Biochemist: The starting design is a nanobody against a bacterial peroxidase, with each chain numbered sequentially.

Target: MVDALKTDWRSAALDEADAAMLLYAEKLTLTPWEMVEADVIALRDVGFSDAAVLDINQVTSYYAYVNRLADGLGVALEAH

Nanobody: EVQLVESGGGLVQAGGSLRLFCAASGFTSPFYVMSWLRQAPGKRREWVALISSLGVTGYADSVKDRFTISRDNAKNTVSLQMNSLKPEDTAIYFCARYERVYDGSTARLAVYWGQGTQVTVSS

A model of the two together, with the target as the first chain:
């Protein structure tokens, strides 16, 4: 999630879109049980397409899945 | 009330360094993005760098490898270390904070701005 999101920082014109994406990803990562439909609508409101919203969700969820596997097994998956 | 206050600006010779600070007060959300933006005379405001509440950082290509954004959660501050400064880095630098704000069943991106600090790089 973090490294994949870092690769999308190239456009100054998308500063608000980048912030909205990060805020969505952080909430989904730390408090997924608090996610609501408004969180998805907020991404659309700054210009993300449905495909982009799905990509953001999937990347965030993939890193959470991998981190949960590592934590549950007592291993480190992320290179320092 | 919420407040962002920039500091650390000044006059510096080309090739020099400065460290900017942004102090945040009154904010309660645990999820945020903090950004530095800059505006040179007669130009559009441009994004420089960002850091999120999870520590994710990003940089504009024009400042990559010369500027480093960091945060000090104990002091509730974000800083921008600017090295190898060039005359084209001359601008007013602004700190901005982005939060998700919920109003009933809707959410929006809220943006808060500081007043800015002047950086002048002379040859």
């Amino acid at each position: 999630m973090v490294d994949a999101l870092k690769t999308d920082w190239r456009s100054a014109a998308l500063d608000e879109a980048d912030a909205a994406m990060l805020l969505y990803a952080e909430k989904l990562t730390l408090t997924p049980w608090e996610m609501v439909e408004a969180d998805v609508i907020a991404l659309r409101d700054v210009g993300f397409s449905d495909a982009a919203v799905l990509d953001i969700n999937q990347v965030t969820s993939y890193y959470a899945y991998v981190n949960r596997l590592a934590d549950g097994l007592g291993v480190a998956l992320e290179a320092h | 009330e919420v407040q962002l206050v920039e500091s650390g600006g000044g006059l510096v010779q080309a090739g020099g360094s400065l460290r900017l600070f942004c102090a945040a007060s009154g904010f309660t959300s645990p999820f945020y993005v903090m950004s530095w933006l800059r505006q040179a005379p007669g130009k559009r405001r441009e994004w420089v760098a960002l850091i999120s509440s999870l520590g994710v950082t990003g940089y504009a290509d024009s400042v990559k490898d010369r500027f480093t954004i960091s945060r000090d959660n104990a002091k509730n501050t974000v800083s921008l270390q600017m090295n190898s400064l060039k005359p084209e880095d001359t601008a007013i630098y602004f700190c901005a904070r982005y939060e998700r704000v919920y109003d009933g069943s809707t959410a929006r991106l809220a943006v808060y701005w500081g007043q800015g600090t002047q950086v002048t790089v002379s040859s």

How does it sit?

Structural biologist: All structures and binding effects here are computer estimates, not measurements. The nanobody covers a largely helical patch. CDR1 and CDR2 surround target Leu22 and Glu26, framework Trp47 meets target Asp15, and CDR3 reaches from target Glu16 to Asp39.

Biochemist: What does S35G/R100Q do? Binder Ser35 grazes target Asp15, while Arg100 forms a salt bridge with target Asp39 and contacts Ala20 and Ala42.

Structural biologist: Predicted affinity is about unchanged. Gly35 has no stable contact and Gln100 rests on target Leu23, so the salt bridge seems dispensable.

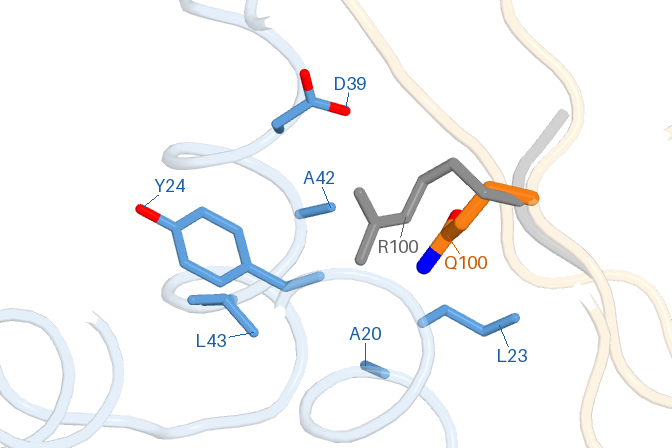
R100Q, with the old side chain gray, the new one orange and target residues, including Leu23 and Asp39, blue. Throughout, dashed lines are the polar contacts of just the one model drawn; only those that persist from model to model count as bonds in the text.

Biochemist: And V33Y/S105K? Val33 sits against target Ala19, Leu22 and Leu23, and Ser105 brushes target Ala38.

Structural biologist: Predicted binding is far weaker, with no reliable placement. Tyrosine may overfill valine's space, though the lysine could contribute.

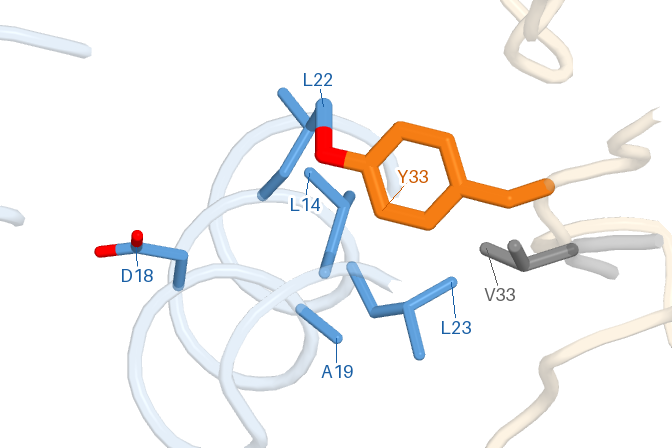
V33Y beside target Ala19, Leu22 and Leu23.

Biochemist: What about L50T/Y102D? Leu50 touches target Leu22, and Tyr102 hydrogen-bonds to target Lys27 and Asp39.

Structural biologist: It underperforms the start in silico. The pose is uncertain, but an aspartate facing target Asp39 would plausibly be repelled.

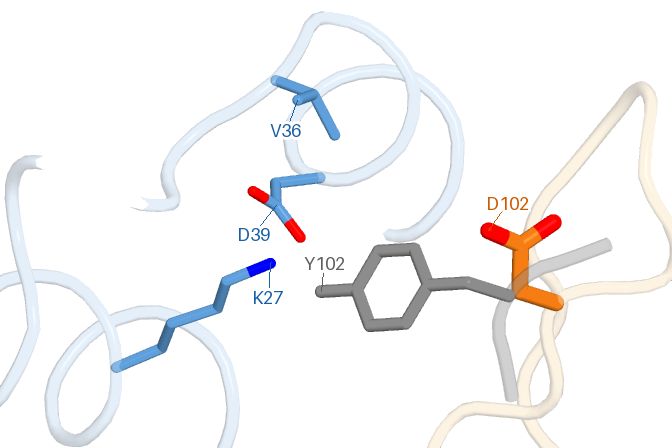
Y102D near target Lys27 and Asp39.

Biochemist: Y32R/R100S replaces a tyrosine skimming target Leu23 and Glu26, and the arginine paired with target Asp39. What happens?

Structural biologist: Predicted binding holds level, so the start remains the running best. Arg32 keeps those light contacts and Ser100 only grazes target Leu23, again suggesting that Arg100 adds little.

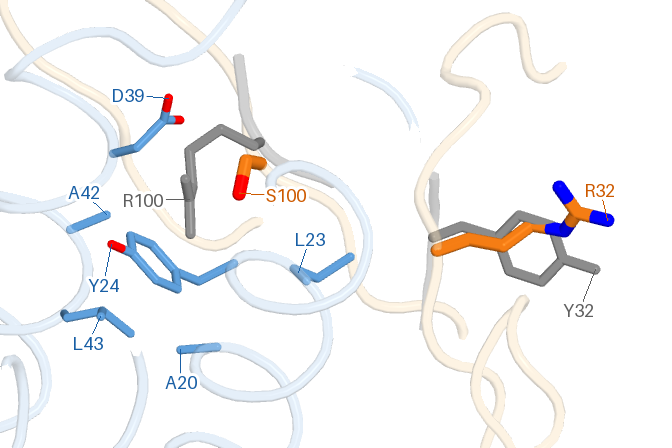
Y32R/R100S with target Ala20, Leu23 and Asp39.

Biochemist: And L50N/S53T? Leu50 lies against target Leu22, and Ser53 bonds to target Glu26 through backbone and side chain.

Structural biologist: Predicted affinity is higher, making this the running best. Asn50 hydrogen-bonds to target Asp18, while Thr53 keeps only the backbone bond. An amide may suit that acidic edge better than leucine, but neither substitution is tested alone.

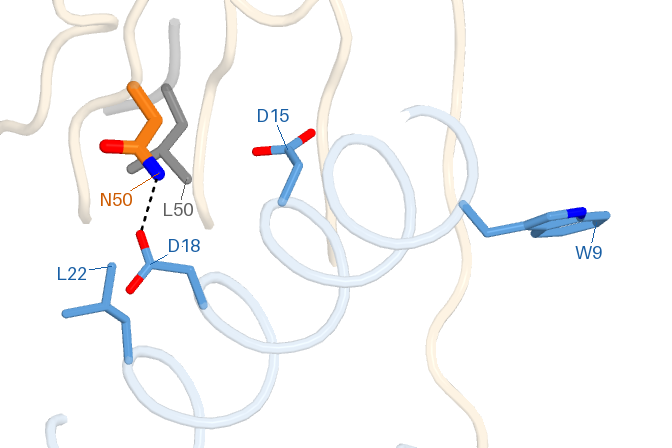
L50N among target Asp15, Asp18 and Leu22.

Biochemist: From there, L54S/Y98K? Leu54 contacts target Glu26 and Leu30, and Tyr98 lies across target Asp15, Glu16 and Ala19.

Structural biologist: The pair is expected to hurt. Ser54 bonds to target Glu26 but loses leucine's packing. Lys98 forms a salt bridge with target Asp15 yet covers less of the helix, and binder Asn50 loses its bond. Charge pairing apparently cannot repay those losses.

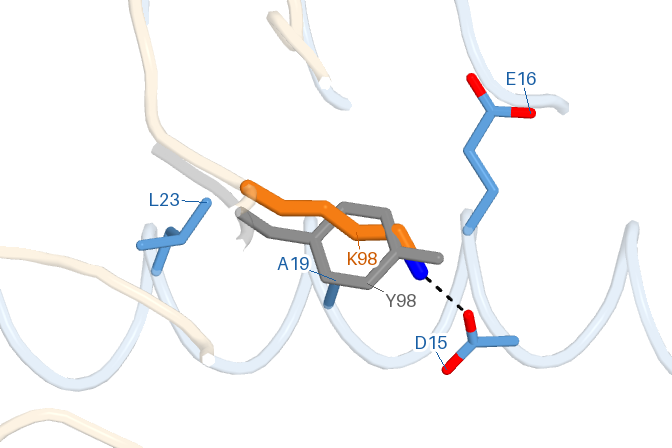
Y98K beside target Asp15, Glu16 and Ala19.

Biochemist: How about T106L/L109W? Thr106 just reaches target Ala38, and Leu109 leans on target Glu16.

Structural biologist: Predicted affinity is much lower, and no dependable pose emerges. Tryptophan may be too bulky here, though there are no contacts to confirm that.

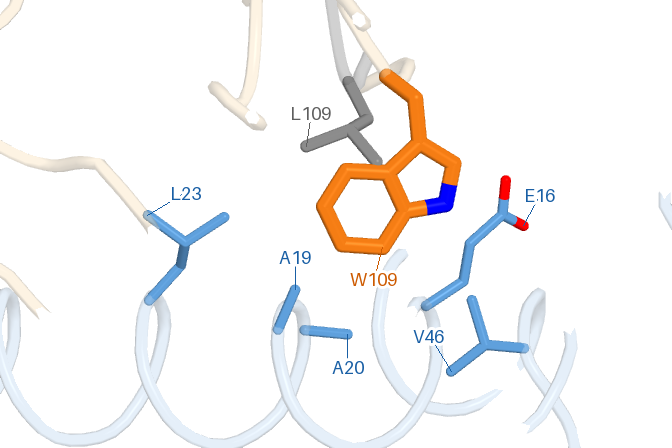
L109W near target Glu16, Ala20 and Val46.

Biochemist: And R100Y/A107G? Arg100 still contacts target Ala20, Asp39 and Ala42, while Ala107 rests on target Ala38.

Structural biologist: This design outperforms the running best in silico and replaces it. Tyr100 keeps the bond to target Ala20's backbone and nestles among Ala20, Leu23, Tyr24 and Ala42. Binder Leu109 gains target Ala20 and Val46. The ring probably suits this nonpolar hollow, and Gly107, in light contact only, may let the loop settle.

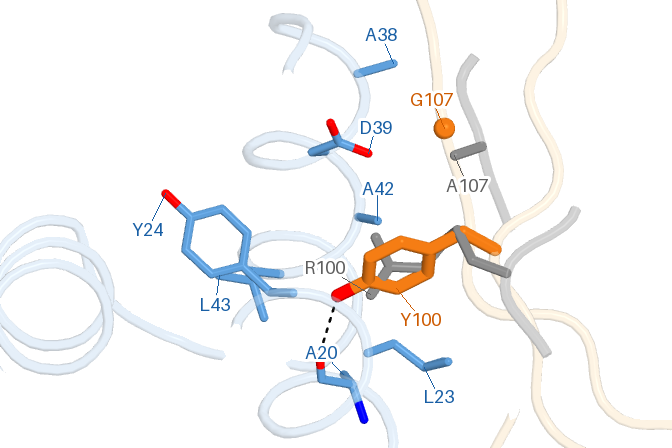
R100Y/A107G with target Leu23, Tyr24, Ala38 and Ala42.

Biochemist: What of S35I/L109F? Ser35 now hydrogen-bonds to target Asp15, and Leu109 touches target Glu16, Ala20 and Val46.

Structural biologist: Predicted binding is much weaker, with the pose unresolved. Phenylalanine could crowd leucine's site, or isoleucine could sit poorly against the aspartate.

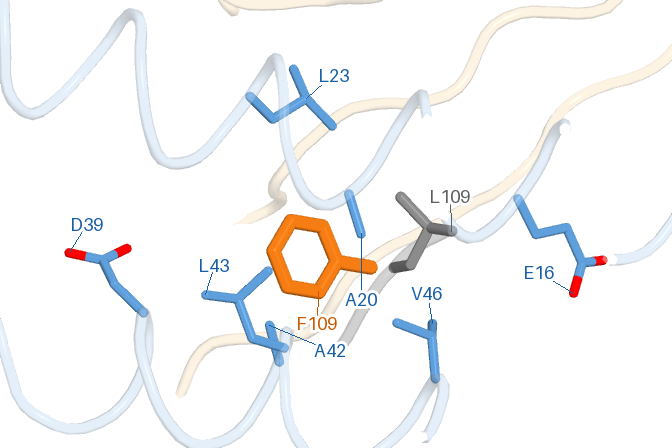
L109F laid onto the earlier design's pose, near target Glu16, Ala20 and Val46.

Biochemist: And F31Y/Y98L? Phe31 covers target Glu26, Lys27 and Leu30, and Tyr98 spans target Asp15, Glu16 and Ala19.

Structural biologist: It underperforms badly in silico and cannot be placed with confidence. As with Y98K, losing the ring at binder position 98 may matter, but both designs carry a second substitution.

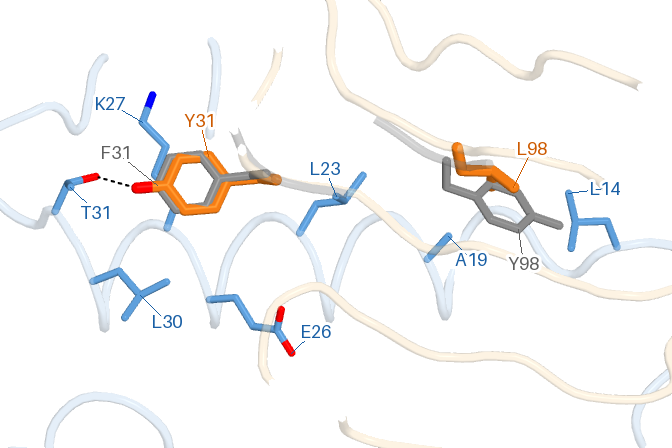
F31Y/Y98L with target Ala19, Glu26, Lys27 and Leu30.

Biochemist: What about G58S/Y100F? Gly58 has no lasting contact, while Tyr100 occupies the hollow and bonds to target Ala20.

Structural biologist: Predicted binding is stronger, and both substitutions carry forward. Phe100 keeps the packing without the bond, and Ser58 still lacks a steady partner. Binder Ser35 and Asn50 lose their hydrogen bonds, and Val56 leaves target Leu22. The hollow may prefer a plain ring, but the contacts don't readily explain the gain.

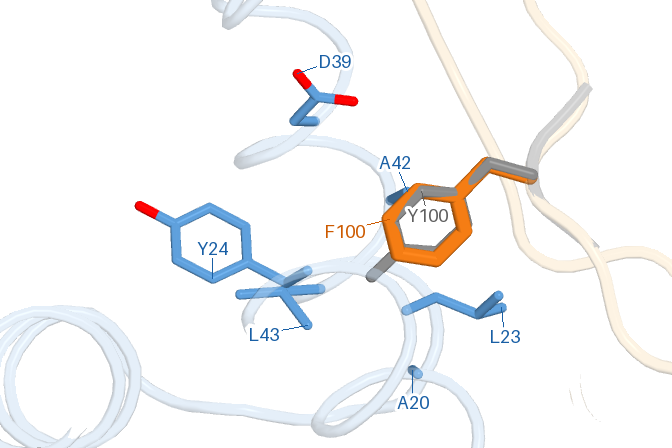
Y100F among target Ala20, Leu23, Tyr24 and Ala42.

Biochemist: And L54G/V111S? Leu54 lies against target Glu26 and Leu30, and Val111 against target Glu16.

Structural biologist: Predicted affinity hardly moves, so the running best stays. Both positions shed packing, but Gly54 retains the backbone bond to target Glu26. Leucine seems optional here, which points toward Y98K as the liability in L54S/Y98K.

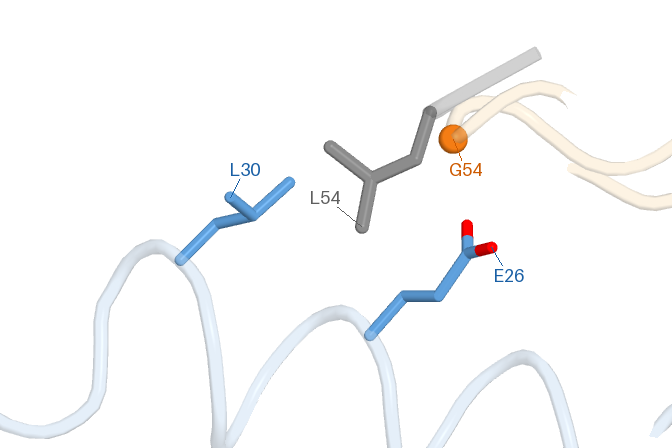
L54G beside target Glu26 and Leu30.

Biochemist: How does S52T/S105N fare? Ser52 hydrogen-bonds to target Glu26, and Ser105 skims target Ala38 and Ile41.

Structural biologist: It roughly ties in silico and is not kept. Thr52 preserves the bond and adds contact with target Leu22, while Asn105 stays peripheral. Either small hydroxyl side chain appears to serve at 52.

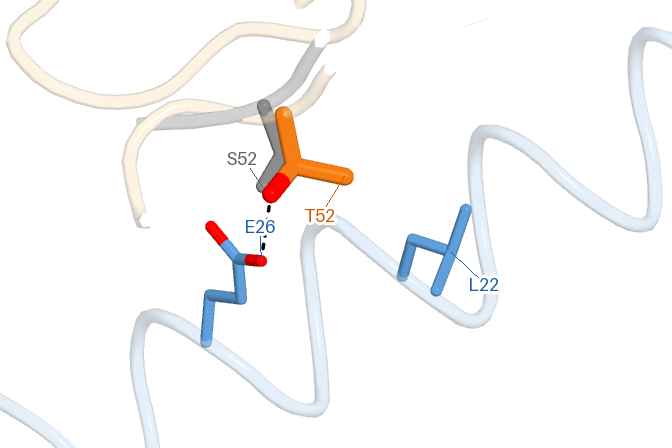
S52T beside target Leu22 and Glu26.

Biochemist: And S52D/R108S? That changes the same serine, plus an arginine brushing target Ala42 and Asp45.

Structural biologist: Predicted affinity is lower. Ser108 keeps the light contacts, but Asp52 puts negative charge beside target Glu26, which loses its bond to binder Leu54 while gaining others from Tyr32 and Thr53. Repulsion is the likely cost.

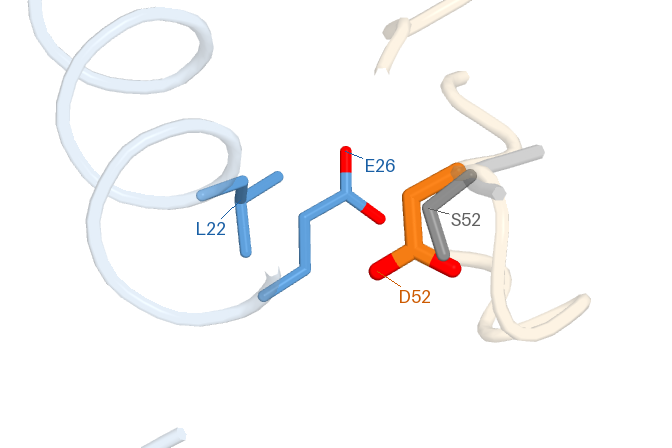
S52D beside target Leu22 and Glu26.

Biochemist: What about L54I/L109P? Leu54 meets target Glu26 and Leu30, and Leu109 meets target Glu16, Ala20 and Val46.

Structural biologist: These are expected to hurt severely, and the pose is unreliable. Since position 54 tolerates glycine, I suspect proline distorts CDR3, although isoleucine isn't cleared.

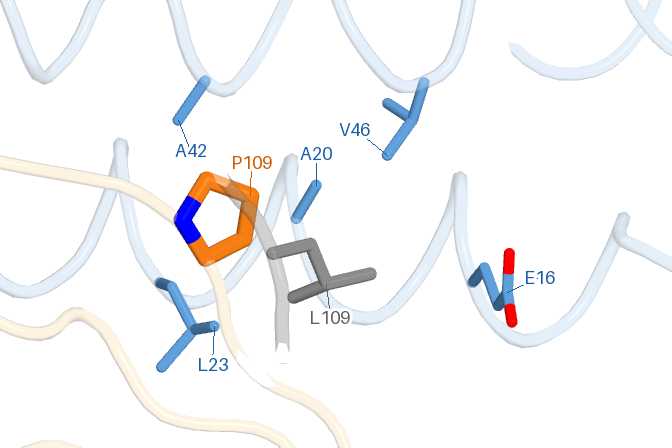
L109P laid onto the earlier design's pose, near target Glu16, Ala20 and Val46.

Biochemist: And F31Y/F100L? Phe31 rests on target Glu26, Lys27 and Leu30, and Phe100 fills the hollow by target Tyr24.

Structural biologist: Predicted binding is weaker. Binder Tyr31 keeps its packing and adds a hydrogen bond to target Thr31, but Leu100 holds only target Leu23. Leucine probably underfills the hollow.

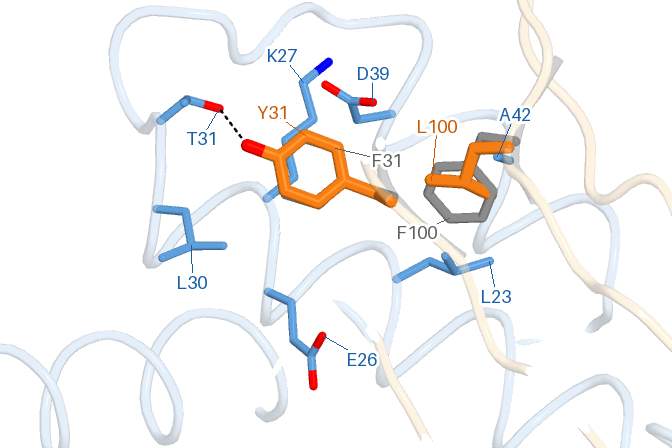
F31Y/F100L with target Leu23, Glu26, Thr31 and Ala42.

Biochemist: Which design is best overall?

Structural biologist: The one carrying L50N/S53T/G58S/R100F/A107G. It has a confidently modelled interface and far outperforms the start in silico.

Its sequence: EVQLVESGGGLVQAGGSLRLFCAASGFTSPFYVMSWLRQAPGKRREWVANISTLGVTSYADSVKDRFTISRDNAKNTVSLQMNSLKPEDTAIYFCARYEFVYDGSTGRLAVYWGQGTQVTVSS

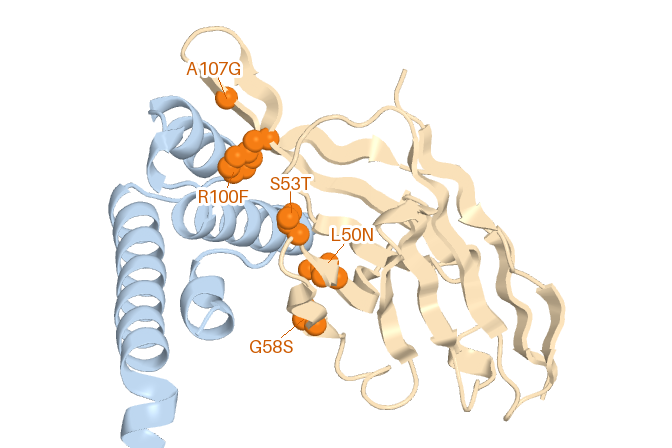
The whole complex, with the target pale blue, the binder pale orange and side chains that differ from the start as orange spheres.

Biochemist: So what does this target want from a binder?

Structural biologist: The predictions favor an aromatic ring at binder position 100, with phenylalanine in the best design, filling the hollow formed by target Ala20, Leu23, Tyr24 and Ala42. Around it, they favor keeping the packing of binder Phe31, Val33, Trp47, Tyr98 and Leu109, and the hydrogen bonds from Tyr102 to target Lys27 and Asp39. Target Glu26 is well served by a small hydroxyl side chain at binder position 52 and the backbone of 53 and 54.

They disfavor acidic residues at binder positions 52 and 102, a large ring at 33, rings or proline at 109, and losing the ring at 98. Although the surface is acidic, nonpolar fit seems to count for more than salt bridges. Because the substitutions come in pairs, each single-position preference remains an inference.